The target is NAD(P)H-dependent oxidoreductase subunit E from Bacillota, possibly just one domain of it: MEIQVCIGSGCHLKGAHFVINRLKQLINEHGSEIQIRLKASFCQEHCTEGVVLRINGEIVRRVNMDNVDEVFLAAVRKR

The starting binder is an antibody Fv: VH: EVQLVQSGPELKKPGASVKVSCKASGYTFTDHNLNWVRQAPGQGLEWMGWIDTKTGEPTYADDFKGRFVFSLDTSVSTAYLQISSLKAEDTAVYYCERDGERSNWGQGTLVTVSS VL: DIQVTQSPSSLSASVGDRVTITCITSTDISFVLNWYQQKPGKVPKLLISGADELAPGVPSRFSGSGSGTDFTLTISSLQPEDVATYYCLQGWSGPFTFGQGTKVEIK

The two are predicted to dock like this:
């Protein structure tokens, strides 16, 4: 499973590094169950709409510290 | 196709002002922010800052707080860099750049400041 | 501000040589580092995003590695068209910071 975090000036101001750090914690907590690769990439889409993730090719927008756990667990469960 | 087309070269005297334009096409302008990057002759790349194309809010690196102003005209999908009180050390190529998986750069605008 | 130290500042190598360029950052930036190529007289071009992902159309002889503070760009077999200056950029925290560049030449 692969999670790409949109990086760049817009995503930085919307807290991308807080989201990255939380995702690292969640990946570590689930590391015995599933292999998850976390990457940074400049997204082409919706750079101005909060923190943007690409999870196995699917775009998830407006990710923040309030919803990142739910976004992550939903992605793991779809496996 | 994403394109960023910048205004032509400028020759200015110290103390003058210049306004560089960067016209975007091939994508939704307000979906991506724009960076400004400076390269003095024979020197490396220097990140100047960026502008949020949805809100118009600029962010400047410390060395560019003051005489450098980023602005937009979203009706024509264009970003601007204005430099006031030009100095000889402002002589450089100025690039606009759109973040993204393919990263797109304008062709650069040479601003020459000479007495 | 996050400082980025790039080495070497220049190098000269023969066609077919393996070339290695490094960037070291003043703080942990996870994997949020890009590599750019600027050929003489041309605009910069993205080579690698997020430390190790090749941009579309970039030849497979280019590769990136590293995380945290130590990052490497490798050209497995240098070609004449690879004569350029190479830059890394940290995109972890604003202001974003370029390395000072590495000029690659053919002997």
């Amino acid at each position: 499973m692969e999670i790409q975090v949109c990086i760049g000036s817009g995503c930085h101001l919307k807290g991308a590094h807080f989201v990255i750090n939380r995702l690292k914690q969640l990946i570590n907590e689930h590391g015995s169950e599933i292999q998850i690769r976390l990457k940074a990439s400049f997204c082409q889409e919706h750079c101005t709409e909060g923190v943007v993730l690409r999870i196995n090719g699917e775009i998830v927008r407006r990710v923040n510290m309030d919803n990142v756990d739910e976004v992550f667990l939903a992605a793991v469960r779809k496996r | 196709e994403v394109q960023l087309v910048q205004s032509g070269p400028e020759l200015k005297k110290p103390g003058a002002s210049v306004k560089v334009s960067c016209k975007a096409s091939g994508y939704t302008f307000t979906d991506h922010n724009l960076n400004w990057v400076r390269q003095a002759p024979g020197q490396g790349l220097e990140w100047m800052g960026w502008i949020d194309t949805k809100t118009g809010e600029p962010t400047y690196a410390d060395d560019f707080k003051g005489r450098f102003v980023f602005s937009l005209d979203t009706s024509v999908s264009t970003a601007y860099l204005q430099i006031s009180s030009l100095k000889a050390e402002d002589t450089a190529v100025y690039y606009c750049e759109r973040d993204g998986e393919r990263s797109n750069w304008g062709q650069g605008t040479l601003v020459t400041v000479s007495s | 501000d996050i400082q980025v130290t790039q080495s070497p500042s220049s190098l000269s190598a023969s066609v077919g040589d393996r070339v290695t360029i490094t960037c070291i950052t003043s703080t942990d930036i996870s994997f949020v580092l890009n590599w750019y190529q600027q050929k003489p007289g041309k605009v910069p071009k993205l080579l690698i995003s997020g430390a190790d992902e090749l941009a579309p159309g970039v030849p497979s002889r280019f590769s990136g590695s590293g995380s945290g503070t130590d990052f490497t760009l490798t050209i497995s077999s240098l070609q004449p068209e690879d004569v350029a200056t190479y830059y890394c950029l940290q995109g972890w925290s604003g202001p974003f910071t370029f390395g000072q560049g590495t000029k690659v030449e053919i002997k």

The site takes in a loop at Ile7 and Gly8, helical residues from Ser9 to Lys24, a strand from Leu38 to Ser41, and a loop carrying Phe42 and His46. Residues marked heavy or light belong to the antibody, and all others to the target. Numbering runs sequentially along each chain, without an antibody scheme. The structures, and every verdict on whether binding rises, falls or holds, are computed rather than measured.

The starting antibody is the first working design, against which substitutions are compared. We begin with heavy Glu101Gln, light Ser30Asp and light Gly50Asn. Heavy Glu101 rests against Gln44, light Ser30 hydrogen-bonds to Lys24, and light Gly50 grazes Ala40. The modelled interface deteriorates sharply. No reliable binding arrangement emerges, so there are no new contacts to read and no way to assign blame.

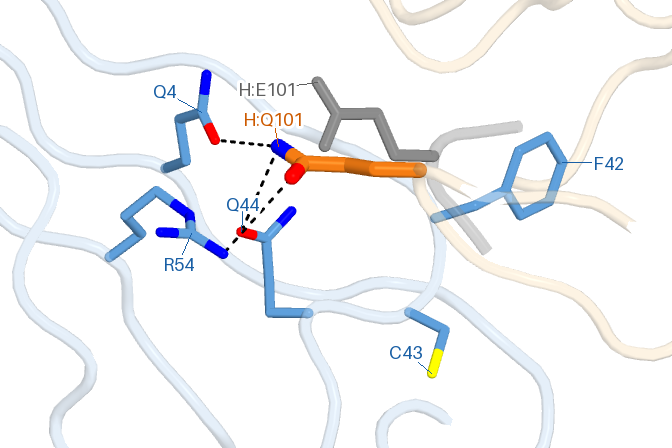
Heavy Glu101Gln near Phe42, Cys43 and Gln44, with the old side chain gray, the new one orange and target residues blue. The close-ups each come from a single predicted structure, whose polar contacts are dashed; some don't hold up in repeat predictions, and the text doesn't count them.

Heavy Glu101Lys, alone, reverses the charge beside Gln44. The modelled interface is essentially unchanged, and the working design stays. Lysine lies against Gln44 as glutamate did, while light Glu53 gains a hydrogen bond to Ser41. The sign of the charge seems to matter little beside this neutral partner.

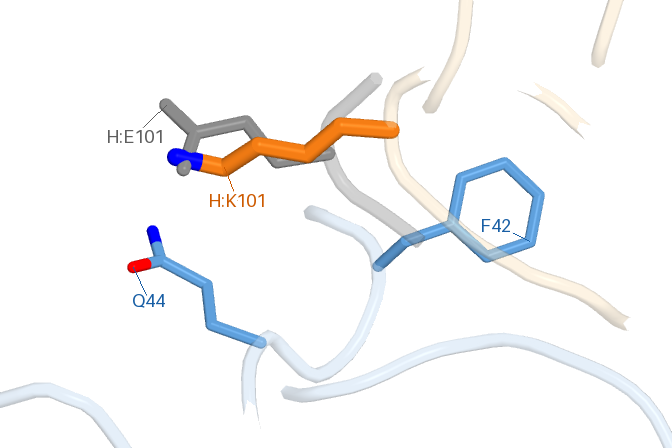
Heavy Glu101Lys with Phe42 and Gln44.

Light Phe31Tyr adds a hydroxyl to a CDR-L1 ring that lies across Leu38, Lys39 and Ala40. The modelled interface deteriorates, and the antibody cannot be placed with confidence. A hydroxyl needs room and a polar partner, and this patch may offer neither.

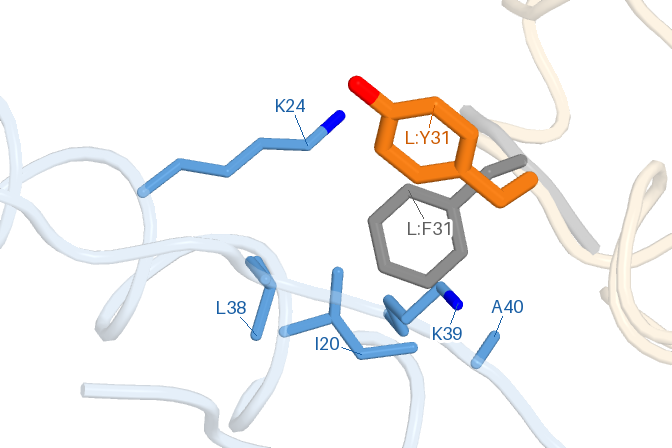
Light Phe31Tyr among Ile20, Lys24, Leu38, Lys39 and Ala40.

The next design combines heavy Gly100Ser, light Phe31Val and light Gly94Asn. Heavy Gly100 skims Phe42 and Cys43, light Phe31 covers the strand, and the light Gly94 backbone hydrogen-bonds to His12. Together they make the modelled interface deteriorate. The serine only brushes Phe42, the valine keeps Lys39 and Ala40 but misses Leu38, and the asparagine has little contact with His12. Hydrogen bonds to Cys47 and Lys24 also go. Reduced strand coverage is one plausible contributor.

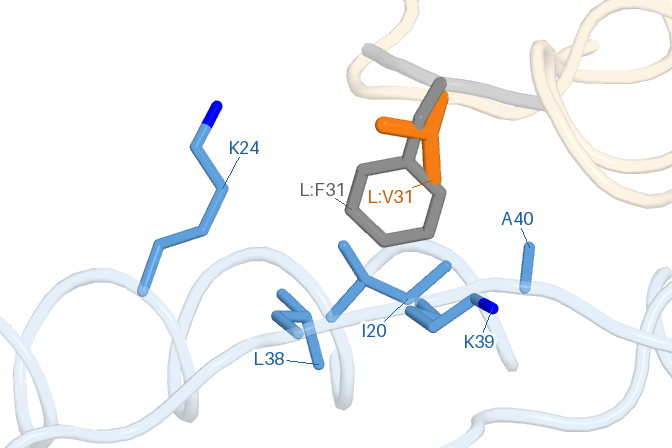
Light Phe31Val beside Ile20, Leu38, Lys39 and Ala40.

Now take heavy Asp31Asn, heavy Asp52Ser and heavy Glu101Lys. Heavy Asp31 makes a backbone hydrogen bond with Cys47 and sits near the like charge of Glu49, heavy Asp52 grazes Lys14 and Thr48, and heavy Glu101 meets Gln44. The modelled interface holds about level, so none is kept. The asparagine lacks the backbone bond, the serine has no steady partner, and the lysine reaches Phe42 as well as Gln44. Small gains and losses may cancel.

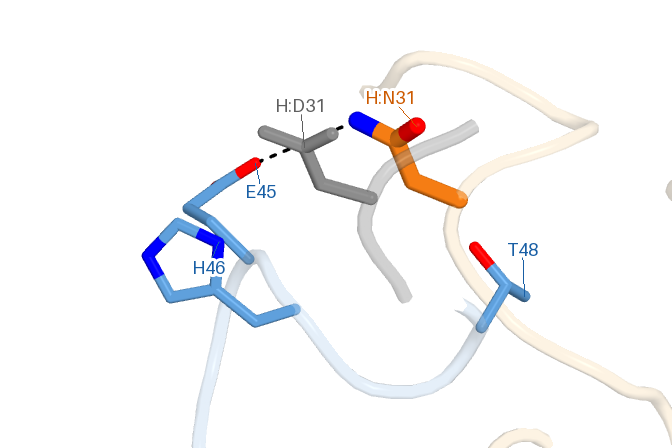
Heavy Asp31Asn near Glu45, His46 and Thr48.

Light Gly91Met places a side chain at a CDR-L3 position with no steady target contact. The modelled interface improves, and this becomes the working design. Methionine packs against Gly8 and Phe42, and heavy Asp99 also settles onto Gly8, although heavy Thr30 loses its bond to Thr48. The flexible, nonpolar chain probably fills empty space between the two target loops.

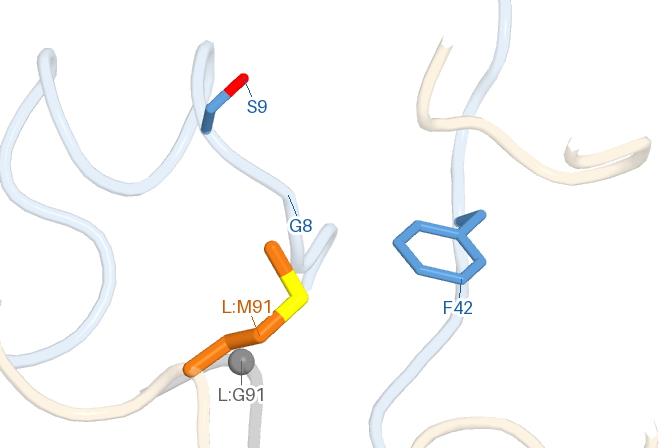
Light Gly91Met with Gly8, Ser9 and Phe42.

Heavy Arg102Glu comes with light Phe31Val and light Ser49Gly. Heavy Arg102 has no steady partner, light Phe31 now spans Ile20 as well as the strand, and light Ser49, a framework residue, lies against Phe42. Here the modelled interface deteriorates. The glutamate finds no partner, the valine retains only Ala40, and the glycine merely skims Ile7 and Phe42. Light Asp28 gains a salt bridge to Lys24, but that apparently cannot repay the lost packing.

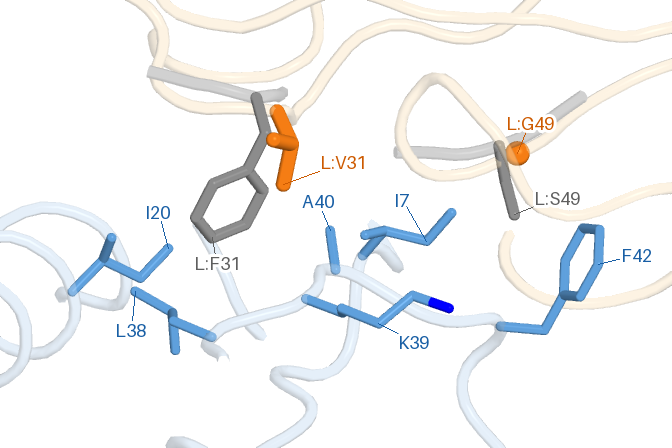
Light Phe31Val and light Ser49Gly with Ile7, Ile20, Leu38, Lys39, Ala40 and Phe42.

Heavy Thr30His alters a CDR-H1 residue that by now only brushes Thr48. Little changes in the modelled interface, and threonine stays. Histidine makes no lasting contact, which suggests a peripheral position.

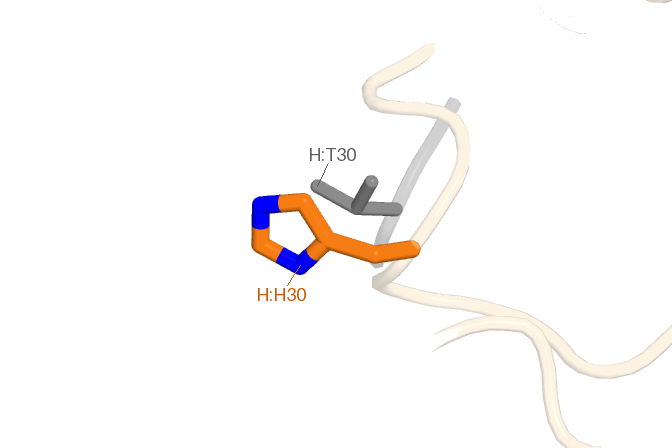
Heavy Thr30His, with no target residue close enough to be drawn.

Consider light Gly50Asn, light Ser93Ile and light Phe96Leu together. Light Gly50 grazes Ile7 and Ala40, light Ser93 grazes His12, and light Phe96 presses on Ser9 and His12. The modelled interface deteriorates severely, leaving no dependable pose. Both designs containing light Gly50Asn behave this way, so crowding near the strand is a reasonable suspicion, though neither isolates it.

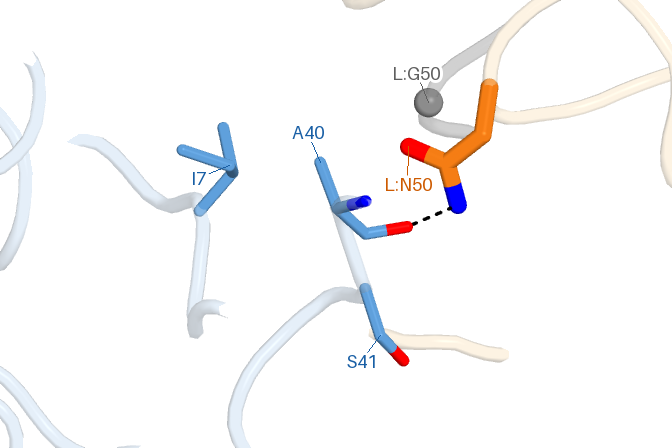
Light Gly50Asn near Ile7, Ala40 and Ser41.

Light Gly94Leu enlarges a residue that, in the working design, makes only glancing contact with His12. With it the modelled interface improves, and the leucine is carried forward. It packs on His12, probably by giving the imidazole ring a surface to lean on. Elsewhere, light Ser49 hydrogen-bonds to the Phe42 backbone and light Asp52 forms salt bridges with Arg37 and Lys39, while light Phe96 slips off Ser9.

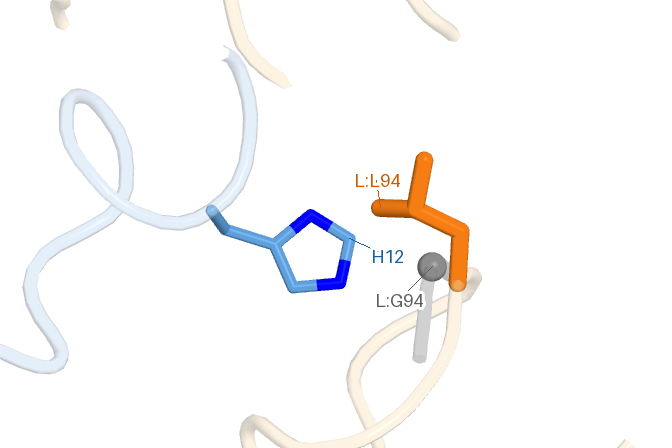
Light Gly94Leu with His12.

Heavy Asn35Leu, heavy Asp99Asn and light Gly50Thr follow. Heavy Asn35 skims Ser9, and light Gly50 skims Ile7 and Ala40. Heavy Asp99 packs on Gly8, Ser9 and Phe42 and hydrogen-bonds to both the backbone and side chain of Ser9. The modelled interface deteriorates greatly, and the antibody adopts a different pose. The leucine and asparagine now lie on Phe42, and the threonine on Lys39 and Ala40. Losing the carboxylate's hold on Ser9 could explain this, as could added bulk at light position 50.

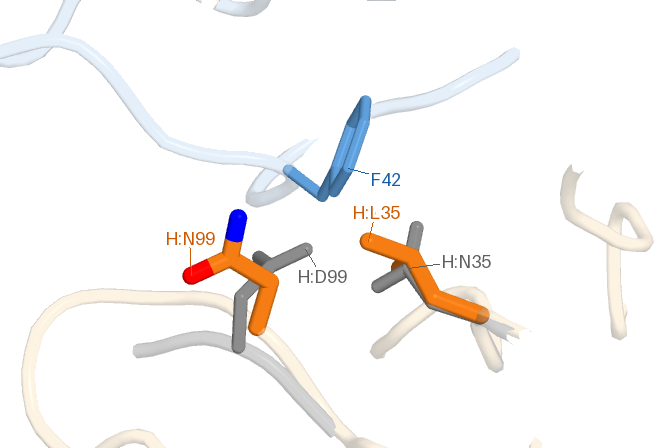
Heavy Asp99Asn and heavy Asn35Leu with Phe42, the old binder laid onto the new pose.

Another design carries heavy Asp31Pro, heavy Arg98Asp and light Asp52Leu. Heavy Asp31 brushes His46 and Thr48, heavy Arg98 has no steady target contact, and light Asp52 pairs with Arg37 and Lys39. By a wide margin, the modelled interface deteriorates. Proline keeps the same faint contacts, the new aspartate has none, and leucine forfeits the salt bridges. Heavy Asp99, heavy Glu101 and light Asn34 all lose their packing on Phe42. Besides the lost charge pairing, reversing a charge at the base of CDR-H3 may unsettle that loop.

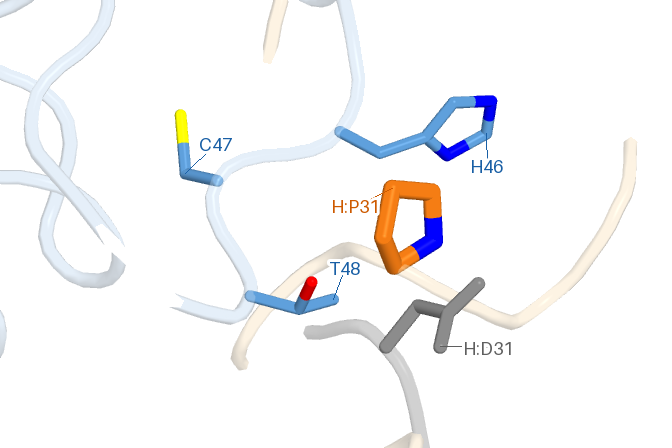
Heavy Asp31Pro near His46, Cys47 and Thr48.

Light Phe96Trp enlarges an aromatic ring resting on His12. The modelled interface neither improves nor deteriorates appreciably, and phenylalanine remains. Tryptophan extends over Gly8 and Ser9 too, and the light Met91 backbone gains a hydrogen bond to His12. Losses may offset this: light Ser49 gives up its bond to Phe42, light Glu53 its packing on Ser41, and light Met91 its packing on Ser9.

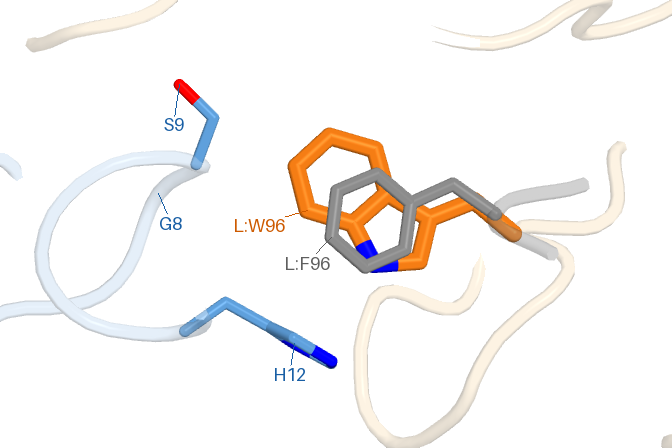
Light Phe96Trp with Gly8, Ser9 and His12.

Next come light Glu53Ile, light Ser93Gly and light Phe96Leu. Light Glu53 forms a salt bridge with Lys39 and touches Ser41, light Ser93 grazes His12, and light Phe96 packs against it. The modelled interface deteriorates. Isoleucine lies on Lys39 and Ala40 but cannot pair with a charge, glycine still only grazes His12, and leucine loses steady contact. The missing salt bridge and missing ring are both plausible causes.

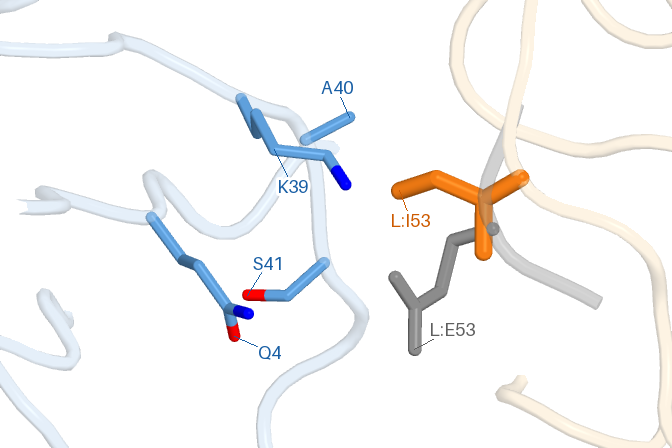
Light Glu53Ile near Lys39, Ala40 and Ser41.

Heavy Asp99Glu is joined by heavy Glu101Lys and light Phe96Trp. Heavy Asp99 holds Ser9 and packs on Gly8 and Phe42, heavy Glu101 now lies against Phe42 and Cys43, and light Phe96 meets His12. This time the modelled interface improves, and all three enter the working design. Glutamate preserves the aspartate's contacts, lysine rests on Phe42, and tryptophan covers Gly8, Ser9 and His12. His46 gains a hydrogen bond from heavy Asn33 and packing from heavy Lys54, though a few contacts with His12 and Phe42 lapse elsewhere. The lysine and tryptophan were each neutral alone in earlier backgrounds, so the gain may come from the longer acid or from the combination.

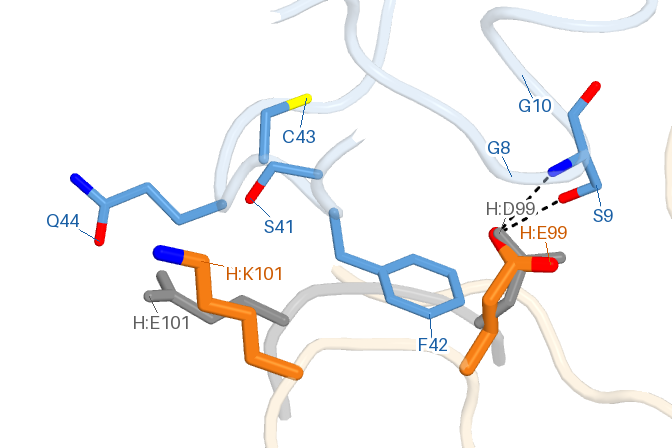
Heavy Asp99Glu and heavy Glu101Lys with Gly8, Ser9, Phe42, Cys43 and Gln44.

Heavy Gly100Leu adds bulk between those two CDR-H3 residues, where glycine skims Phe42. The modelled interface deteriorates. Leucine only brushes Phe42, Cys43 and Glu45, and heavy Asn33 and heavy Lys54 both let go of His46. The loop may need glycine's small size or backbone freedom, which would also fit the earlier design with serine here.

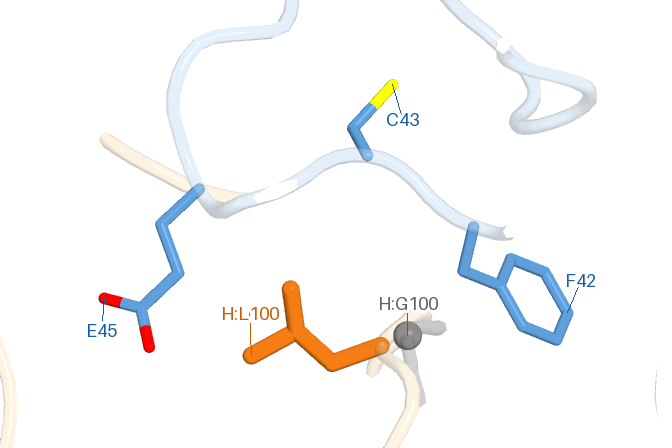
Heavy Gly100Leu near Phe42, Cys43 and Glu45.

Heavy His32Asp accompanies light Ser93Leu and light Leu94Gln. Heavy His32 no longer has a steady partner, light Ser93 grazes His12, and light Leu94 packs on it. The modelled interface improves, giving a new working design. The leucine at light 93 reaches His17, glutamine maintains the packing on His12, and the aspartate makes no steady contact. At His46, a hydrogen bond from the heavy Asp31 backbone replaces the one from heavy Asn33. Wider coverage of the helix is a likely benefit, but no substitution can be credited alone.

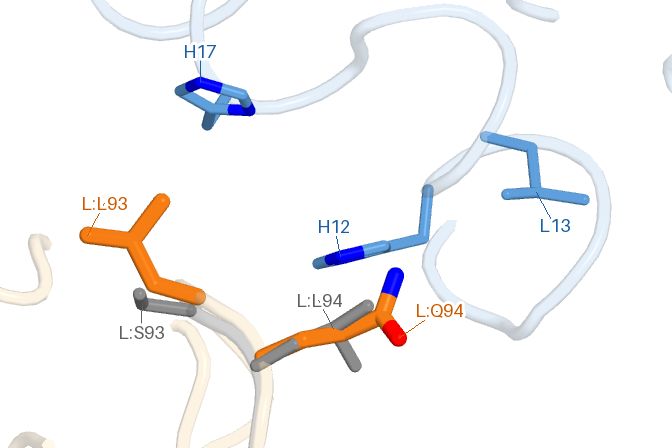
Light Leu94Gln and light Ser93Leu with His12, Leu13 and His17.

Light Asn34His introduces a ring where asparagine makes faint contact with Ile7 and Phe42. The modelled interface deteriorates, so asparagine stays. Histidine does pack on Phe42, and the backbone hydrogen bond to His12 moves from light Met91 to light Trp92. These contacts do not clearly explain the decline.

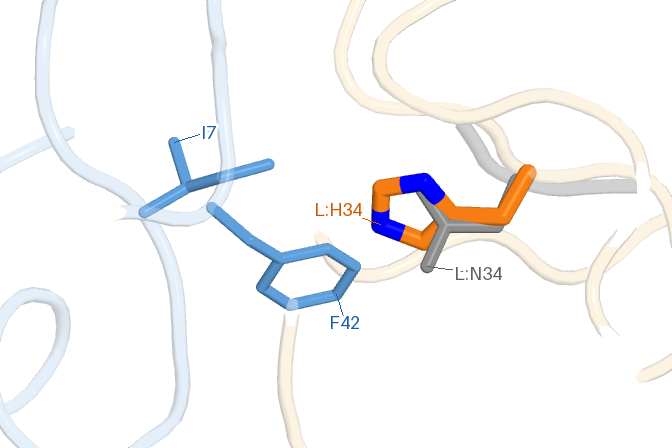
Light Asn34His with Ile7 and Phe42.

The best design overall carries heavy His32Asp, Asp99Glu and Glu101Lys, with light Gly91Met, Ser93Leu, Gly94Gln and Phe96Trp. Its interface is confidently modelled and predicted to be far better than the starting one.

Its sequence is: VH: EVQLVQSGPELKKPGASVKVSCKASGYTFTDDNLNWVRQAPGQGLEWMGWIDTKTGEPTYADDFKGRFVFSLDTSVSTAYLQISSLKAEDTAVYYCEREGKRSNWGQGTLVTVSS VL: DIQVTQSPSSLSASVGDRVTITCITSTDISFVLNWYQQKPGKVPKLLISGADELAPGVPSRFSGSGSGTDFTLTISSLQPEDVATYYCLQMWLQPWTFGQGTKVEIK

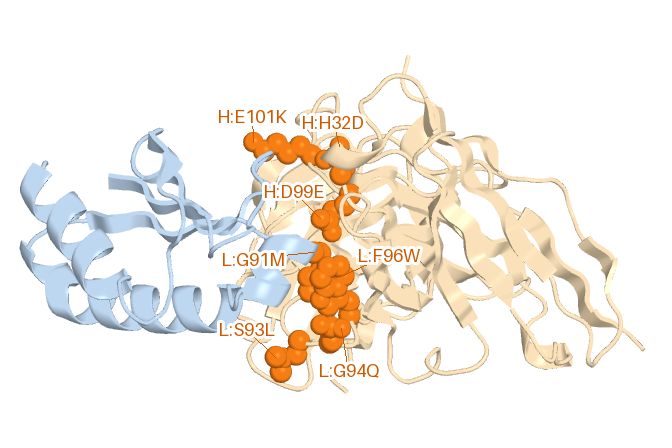
The final complex, with the target pale blue, the binder pale orange and side chains that differ from the start as orange spheres.

For this target, the predictions favor close packing around Gly8, Ser9, His12 and Phe42, with an acid at heavy 99 hydrogen-bonding to Ser9. The clearest individual gains come from replacing CDR-L3 glycines: methionine at light 91 reaches Gly8 and Phe42, and leucine at light 94 reaches His12, a role glutamine also fills. An aromatic ring at light 96, with light Trp92 and light Leu93 against His17, completes the cover of the helix. Phenylalanine is favored at light 31, across Ile20 and the strand, while heavy 101 accepts either a long acidic or a long basic side chain.

The predictions argue against tyrosine at light 31, leucine at heavy 100 and histidine at light 34. On weaker evidence, drawn from combined substitutions, they also favor keeping glycine at light 50, keeping the acids at light 52 and 53 near the basic strand, and avoiding smaller side chains at light 31 and 96.